User: The target is a bacterial GGDEF domain-containing protein: MAKIIPLEYLETVVEHSISNMKRIKKELALAEVIESVHFISLAILNINLNTKEYADDFTKTIGGVLRDSDIICAKNGFIYLFLPGTNFEGVMDIMNDFKEFYDGIFDYVVAAYLLSDIKNTARILPDLRKLASDKGWKV

The starting minibinder is: MKELVYSFLNSVEKYKDSGALAGPIDTEDDGIRLIIYAFENEDGELMLKGKVTVNGETEVIIMEVDLDEKDEAVEEFVEAYEEIVEELQ

Predicted starting complex, target first:
Amino acid sequence: MAKIIPLEYLETVVEHSISNMKRIKKELALAEVIESVHFISLAILNINLNTKEYADDFTKTIGGVLRDSDIICAKNGFIYLFLPGTNFEGVMDIMNDFKEFYDGIFDYVVAAYLLSDIKNTARILPDLRKLASDKGWKV
Amino acid sequence: MKELVYSFLNSVEKYKDSGALAGPIDTEDDGIRLIIYAFENEDGELMLKGKVTVNGETEVIIMEVDLDEKDEAVEEFVEAYEEIVEELQ
């Protein structure tokens, strides 16, 4: 089950998680064959077109189908996901699953990273929010 | 369609400098669901993937993309998209 945390802590959790993943990759010699240490993904889901009841139910439900290492932040009808160890195709599979069991309406944006390509961790959340802003969302 | 794919490629180019592969397009119109996203293959080449679903059947478009030749990439994607829609409808 994913952890639901306040949005103000997300940046720190993302930075900490990246540091841990890089340390594991460096120390475990075999990390090259373990896909989960190479990728992170983040997403913002817009669920503002739903009633509060449907939105609250969805937030709790997705926590139950995500991994213990996954992070959910919910604020103002937006759900932020941090998915360490998940690449872009993995996120798309997750979103398709959400579409199958959620009767409400949501749209989403995704930013996926190969861990070694991350040049500045401080840009991760601003860039994700920019993707949302380009769709007209006030995140 | 051409404007949508072109705009998507501009967005991909914009975020690639920070190491992000950003997206997707995920739309549904007239019973046709279209998902477009970008990824890098094992050789580090930029790829465009499209998933087109019509009447519950999905076909996939995968092509290499040169961001310096976006018009050619857009034309290739749209041609493949139109062929799939014609075949599956």

Reply: All structures and outcomes here are computed predictions, and none is confirmed by experiment.

User: The first candidate is Y15D. The binder's Y15, in its first helix, packs against the target's D127, K130 and L131 and hydrogen-bonds to D134 and the L131 backbone. Is binding predicted to be better or worse?

Reply: Worse, apparently. No reliable pose emerges. Aspartate probably loses the ring's packing while bringing negative charge near the target's aspartates.

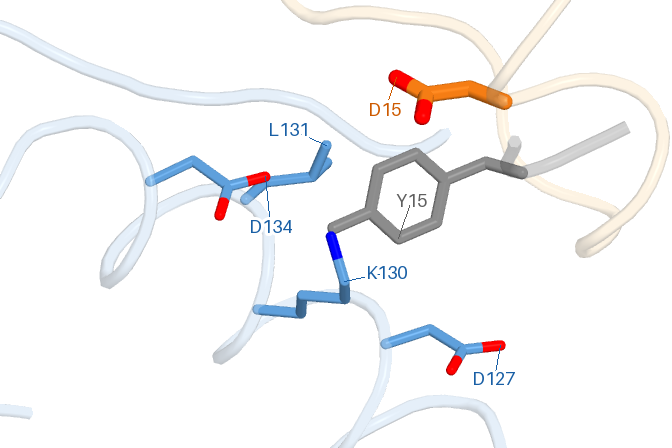
Y15D by the target's D127, K130, L131 and D134, with the old side chain gray, the new orange and target residues blue. Dashes in these pictures mark polar contacts in a single prediction; the text follows the consensus of the predictions, so the two can differ.

User: In the same binder helix, S11 grazes the target's L131. Is S11K predicted to be a poorer binder than the running best?

Reply: No, an equivalent one. Lysine packs against L131, but the contact seems to add little, so the starting design stays.

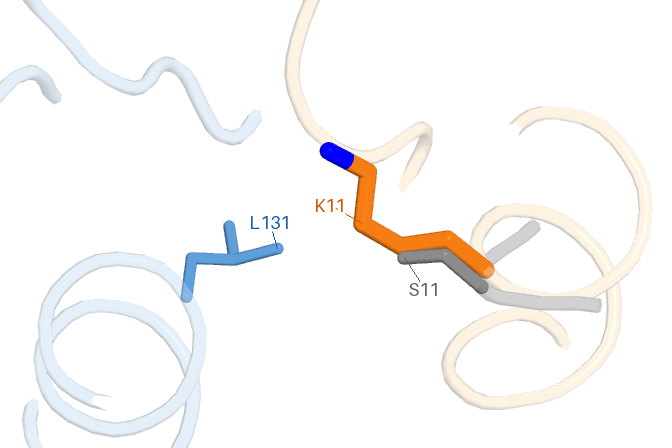
S11K beside the target's L131.

User: The binder's loop residue L21 makes a backbone hydrogen bond with the target's A112. Does L21Y lose or gain predicted affinity?

Reply: It loses predicted affinity, and its placement becomes uncertain. Tyrosine may be awkward to fit where the backbones meet.

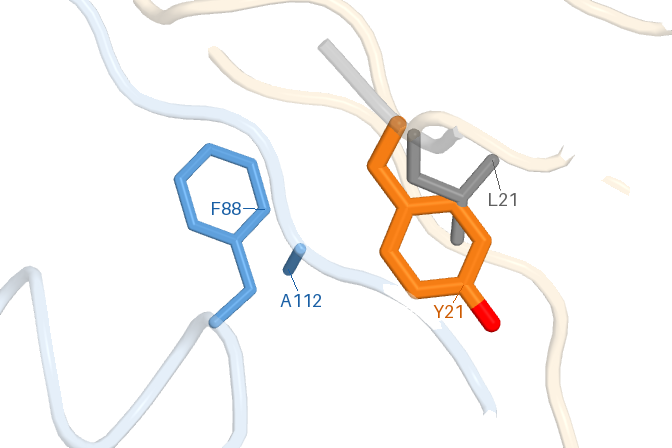
L21Y with the target's F88 and A112.

User: A73, in the binder's second helix, has no steady target contact. Would A73I be expected to bind less well?

Reply: No, far better, and it becomes the running best. Isoleucine makes no steady contact either, but the binder's D26 gains a salt bridge with the target's K99, which also comes near the binder's like-charged R33. Better internal packing might reposition those strands, though the contacts leave the cause unclear.

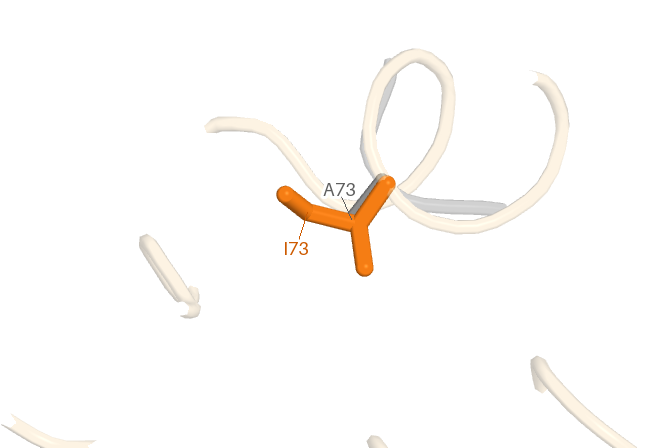
A73I, with no target residue close enough to draw.

User: The binder's loop residue G19 brushes the target's A112, Y113 and D117. Does G19S compromise predicted binding?

Reply: Yes, severely, leaving no dependable pose. The loop may need glycine's small size or backbone freedom.

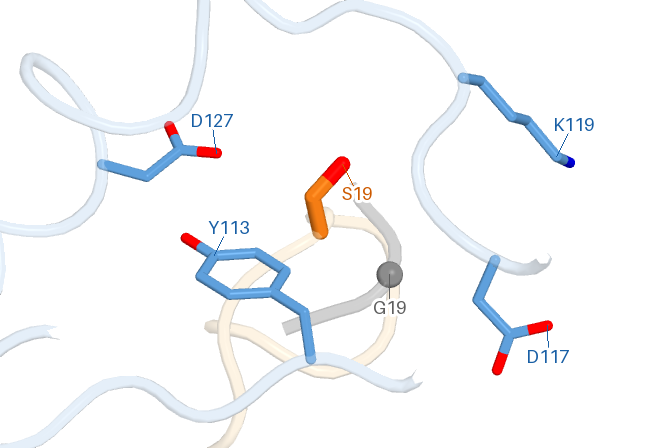
G19S among the target's Y113, D117, K119 and D127.

User: Back at the binder's L21, backbone-bonded to the target's A112, would L21S make modelled binding better or worse?

Reply: Much worse, with no convincing arrangement. Since tyrosine also does poorly, leucine's particular size and hydrophobicity may hold this loop in shape.

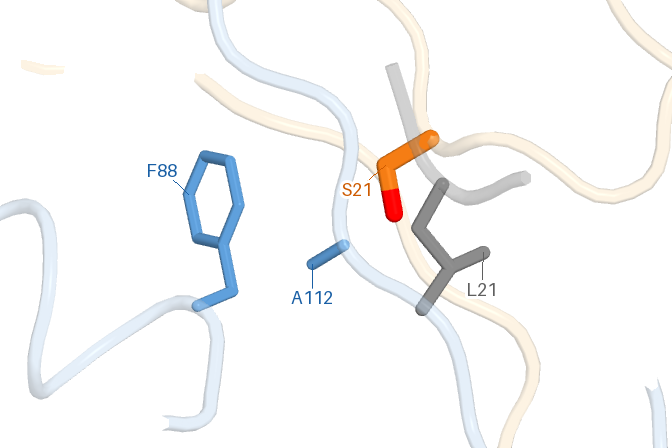
L21S near the target's F88 and A112.

User: The binder's loop residue P24 rests on the target's F88, M92, Y108 and V110. Is P24H a poorer binder in the predictions?

Reply: No, a better one, and it joins A73I in the running best. Histidine packs against F88, Y108 and V109, although the binder's G23 loses its backbone bond to the target's V110. The flat ring plausibly suits this aromatic patch.

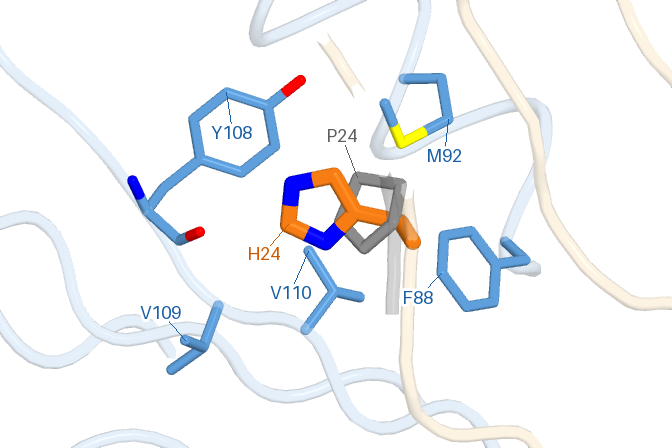
P24H against the target's F88, M92, Y108, V109 and V110.

User: Y37, on the binder's second strand, lies against the target's F88 and E89. Tell me whether Y37R loses or gains predicted affinity.

Reply: It loses a great deal, and the model cannot place it confidently. Possible attraction to E89 seems a poor substitute for aromatic packing.

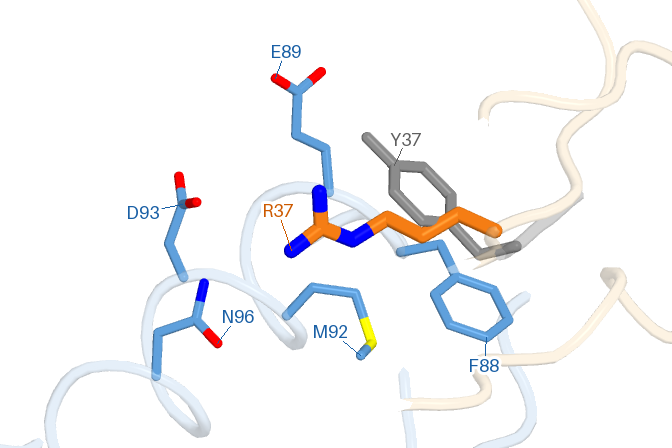
Y37R laid onto the earlier pose, by the target's F88, E89, M92, D93 and N96.

User: Next along that binder strand, A38 only skims the target's F88. Would A38F be expected to bind less well?

Reply: Yes, far less well. Phenylalanine still only skims F88. New contacts form elsewhere, including a salt bridge from the binder's K51 to the target's D93, but the binder's Y15 loses its D127 packing and its bond to the L131 backbone. The bulk may shift the binder off that helix.

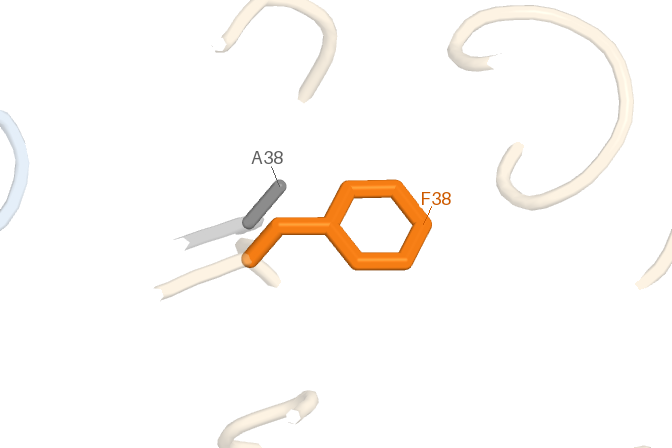
A38F, with no target residue within drawing range.

User: The binder's loop residue S18 hydrogen-bonds to the target's D127. Does S18N compromise predicted binding?

Reply: No, it improves it and enters the running best. Asparagine hydrogen-bonds to the target's backbone at K119 and N120 and packs against N120 and R123, while the binder's D17 gains a salt bridge with R123. The compact amide seems well matched to this target loop.

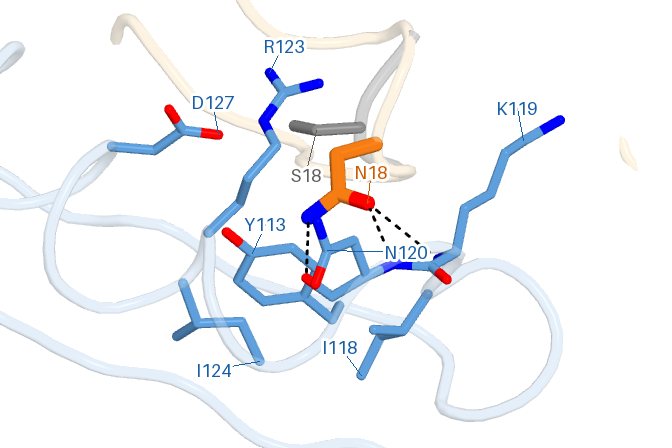
S18N near the target's K119, N120, R123 and D127.

User: Would A38G, at the binder position skimming the target's F88, make predicted binding better or worse?

Reply: Neither, it should be similar, so alanine stays. Glycine also hardly meets F88. The binder's G23 regains its backbone bond to the target's V110 while other contacts fade. This position seems to tolerate shrinking better than added bulk.

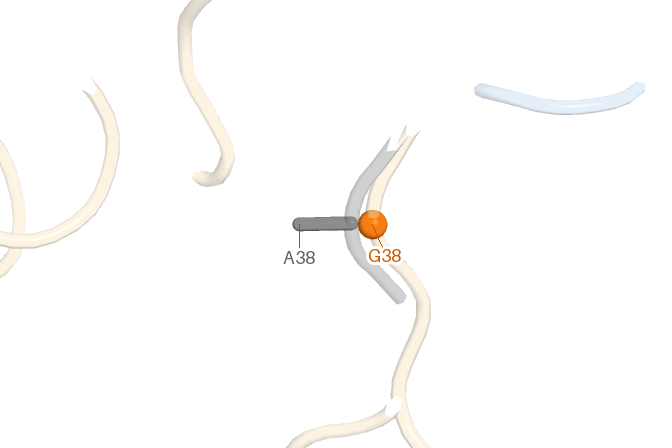
A38G, too far from the target for any of its residues to appear.

User: The binder's N18 now bonds to the target's K119 and N120 backbone and touches R123. Is N18W predicted to be a poorer binder?

Reply: Yes, far poorer. Tryptophan gives up those bonds and settles on the target's D127 and K130, which the binder's Y15 stops packing against. The large ring probably displaces that tyrosine.

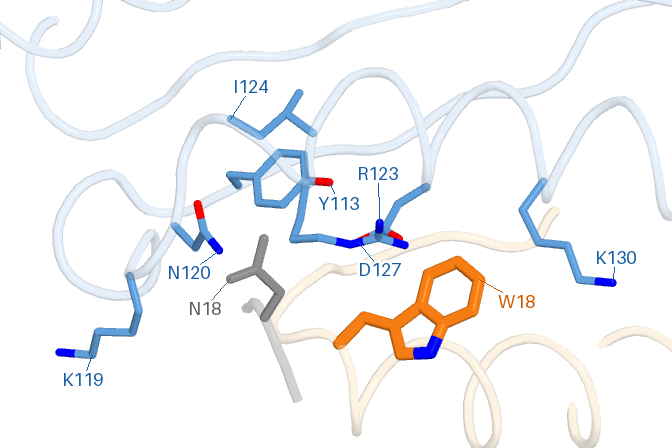
N18W by the target's K119, N120, R123, D127 and K130.

User: The binder's L21 now packs on the target's A112 as well as bonding to its backbone. Does L21F lose or gain modelled affinity?

Reply: It loses modelled affinity. Phenylalanine keeps the backbone bond but packs on the target's F88 instead, and the binder's I35 loses the target's M92. Leucine's branched shape seems to fit better than either ring or serine.

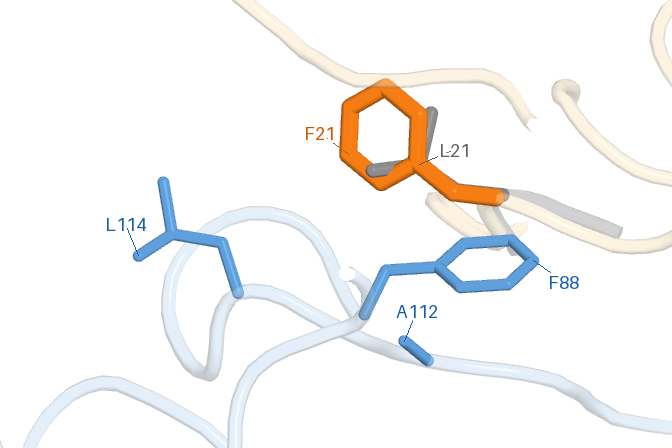
L21F with the target's F88, A112 and L114.

User: Would G19F, replacing the binder glycine that lightly touches the target's A112, Y113 and D117, be expected to bind less well?

Reply: Yes, much less well, with no trustworthy pose. As with serine, a side chain here probably crowds or strains the loop.

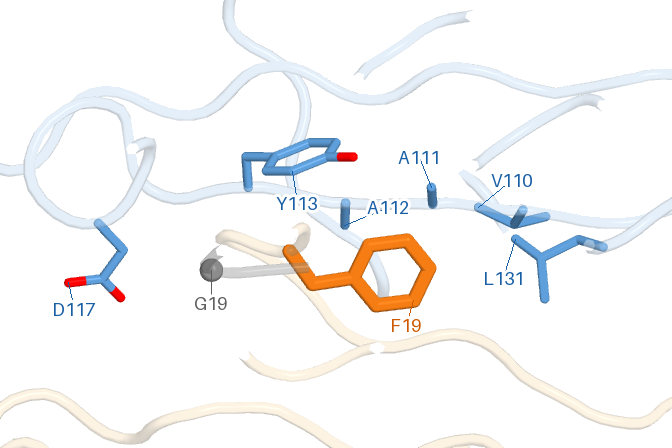
G19F overlaid on the earlier pose, near the target's A112, Y113, D117 and L131.

User: The binder's loop residue A22 nestles against the target's A111 and L131. Does A22E compromise predicted binding?

Reply: Yes, greatly, and no clear binding mode remains. Glutamate likely forces a long, charged group into a snug hydrophobic spot.

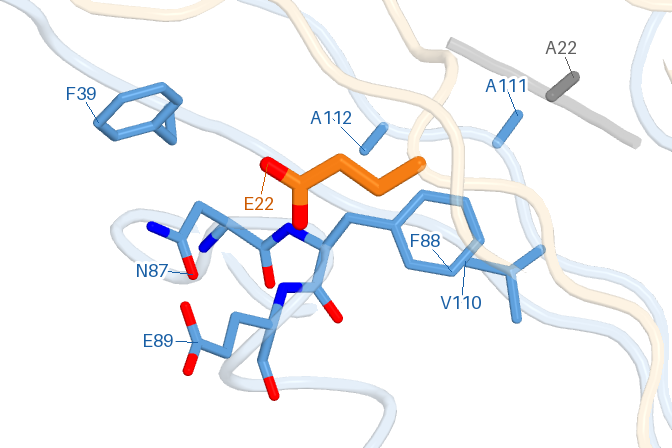
A22E superimposed on the earlier pose, by the target's F88, V110, A111 and A112.

User: The binder's Y37 now covers the target's F88, E89 and M92. Would predicted binding be better or worse after Y37K?

Reply: Far worse, and the pose is unresolved. Like arginine, lysine seems unable to replace a ring on this largely hydrophobic surface.

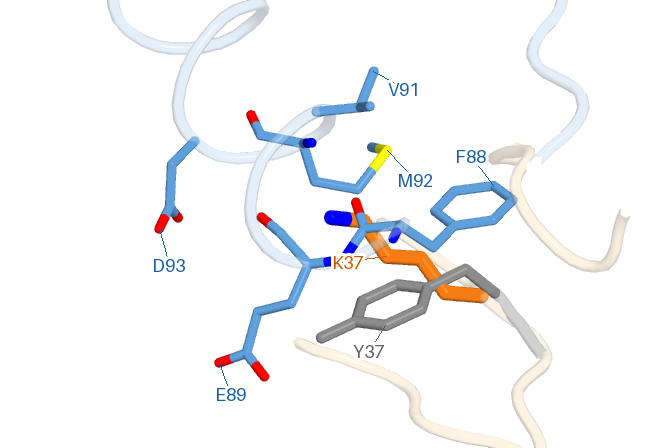
Y37K placed on the earlier pose, beside the target's F88, E89 and M92.

User: Is A22K, at the binder alanine touching the target's A111 and L131, predicted to be a poorer binder?

Reply: Yes, much poorer. Lysine keeps only L131. Despite gains elsewhere, the binder's K14 loses its salt bridge to the target's D134, and Y15 comes away from the target's D127 and K130. With both charges disfavored, this site probably needs something small and nonpolar.

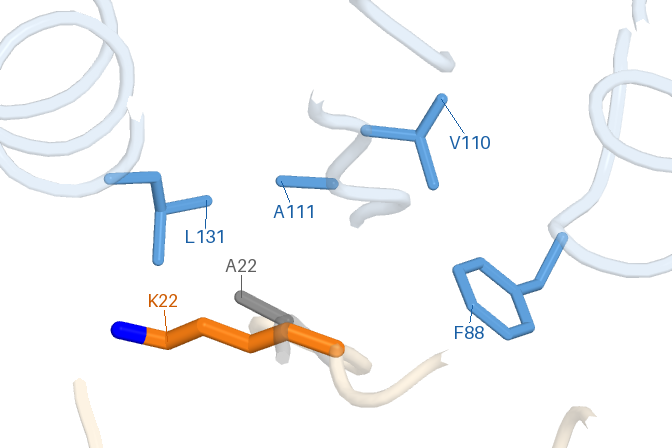
A22K among the target's F88, V110, A111 and L131.

User: E40, on the binder's second strand, packs on the target's L114 near the like-charged D117. Does E40L lose or gain predicted affinity?

Reply: Neither, so glutamate stays. Leucine keeps the L114 contact and removes the charge, while the binder's I35 loses the target's M92. The repulsion may be minor, or its relief offset.

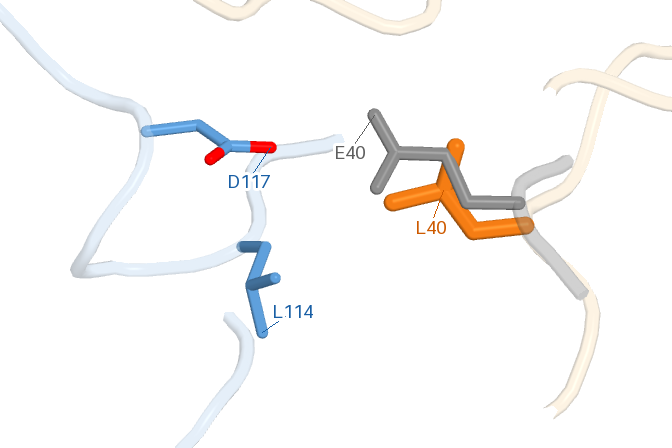
E40L next to the target's L114 and D117.

User: Which design is best overall?

Reply: The one carrying A73I, P24H and S18N, with a confidently modelled interface and far better predicted binding than the start: MKELVYSFLNSVEKYKDNGALAGHIDTEDDGIRLIIYAFENEDGELMLKGKVTVNGETEVIIMEVDLDEKDEIVEEFVEAYEEIVEELQ

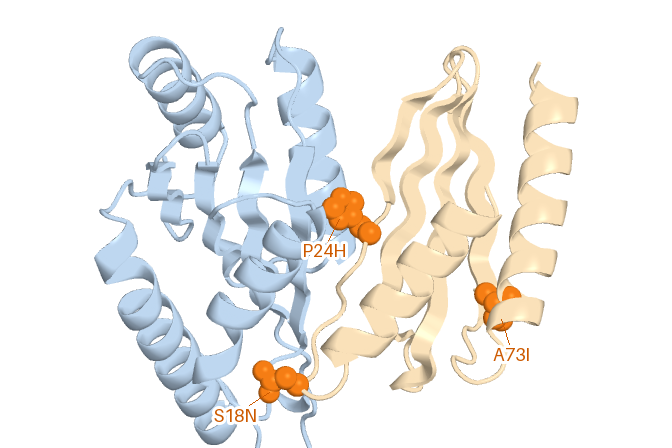
The final complex, target pale blue and binder pale orange, with side chains that differ from the start as orange spheres.

User: What does this target want from a binder?

Reply: The predictions favor a closely fitted binder loop: asparagine at 18 for the target's K119 and N120 backbone, glycine at 19, leucine at 21 against the target's A112, alanine at 22 against its A111 and L131, and histidine at 24 by its F88 and Y108.

They also favor flanking tyrosines, the binder's Y15 on the target's D127, K130 and L131, and the binder's Y37 on its F88, E89 and M92. Isoleucine at binder position 73 helps, apparently indirectly. Modelled salt bridges join the binder's K14, D17, D26 and K49 to the target's D134, R123, K99 and E89, respectively, though no candidate tests them individually.

The predictions argue against charged replacements at binder positions 15, 22 and 37, large rings at 18, 21 and 38, serine at 21, and side chains at 19.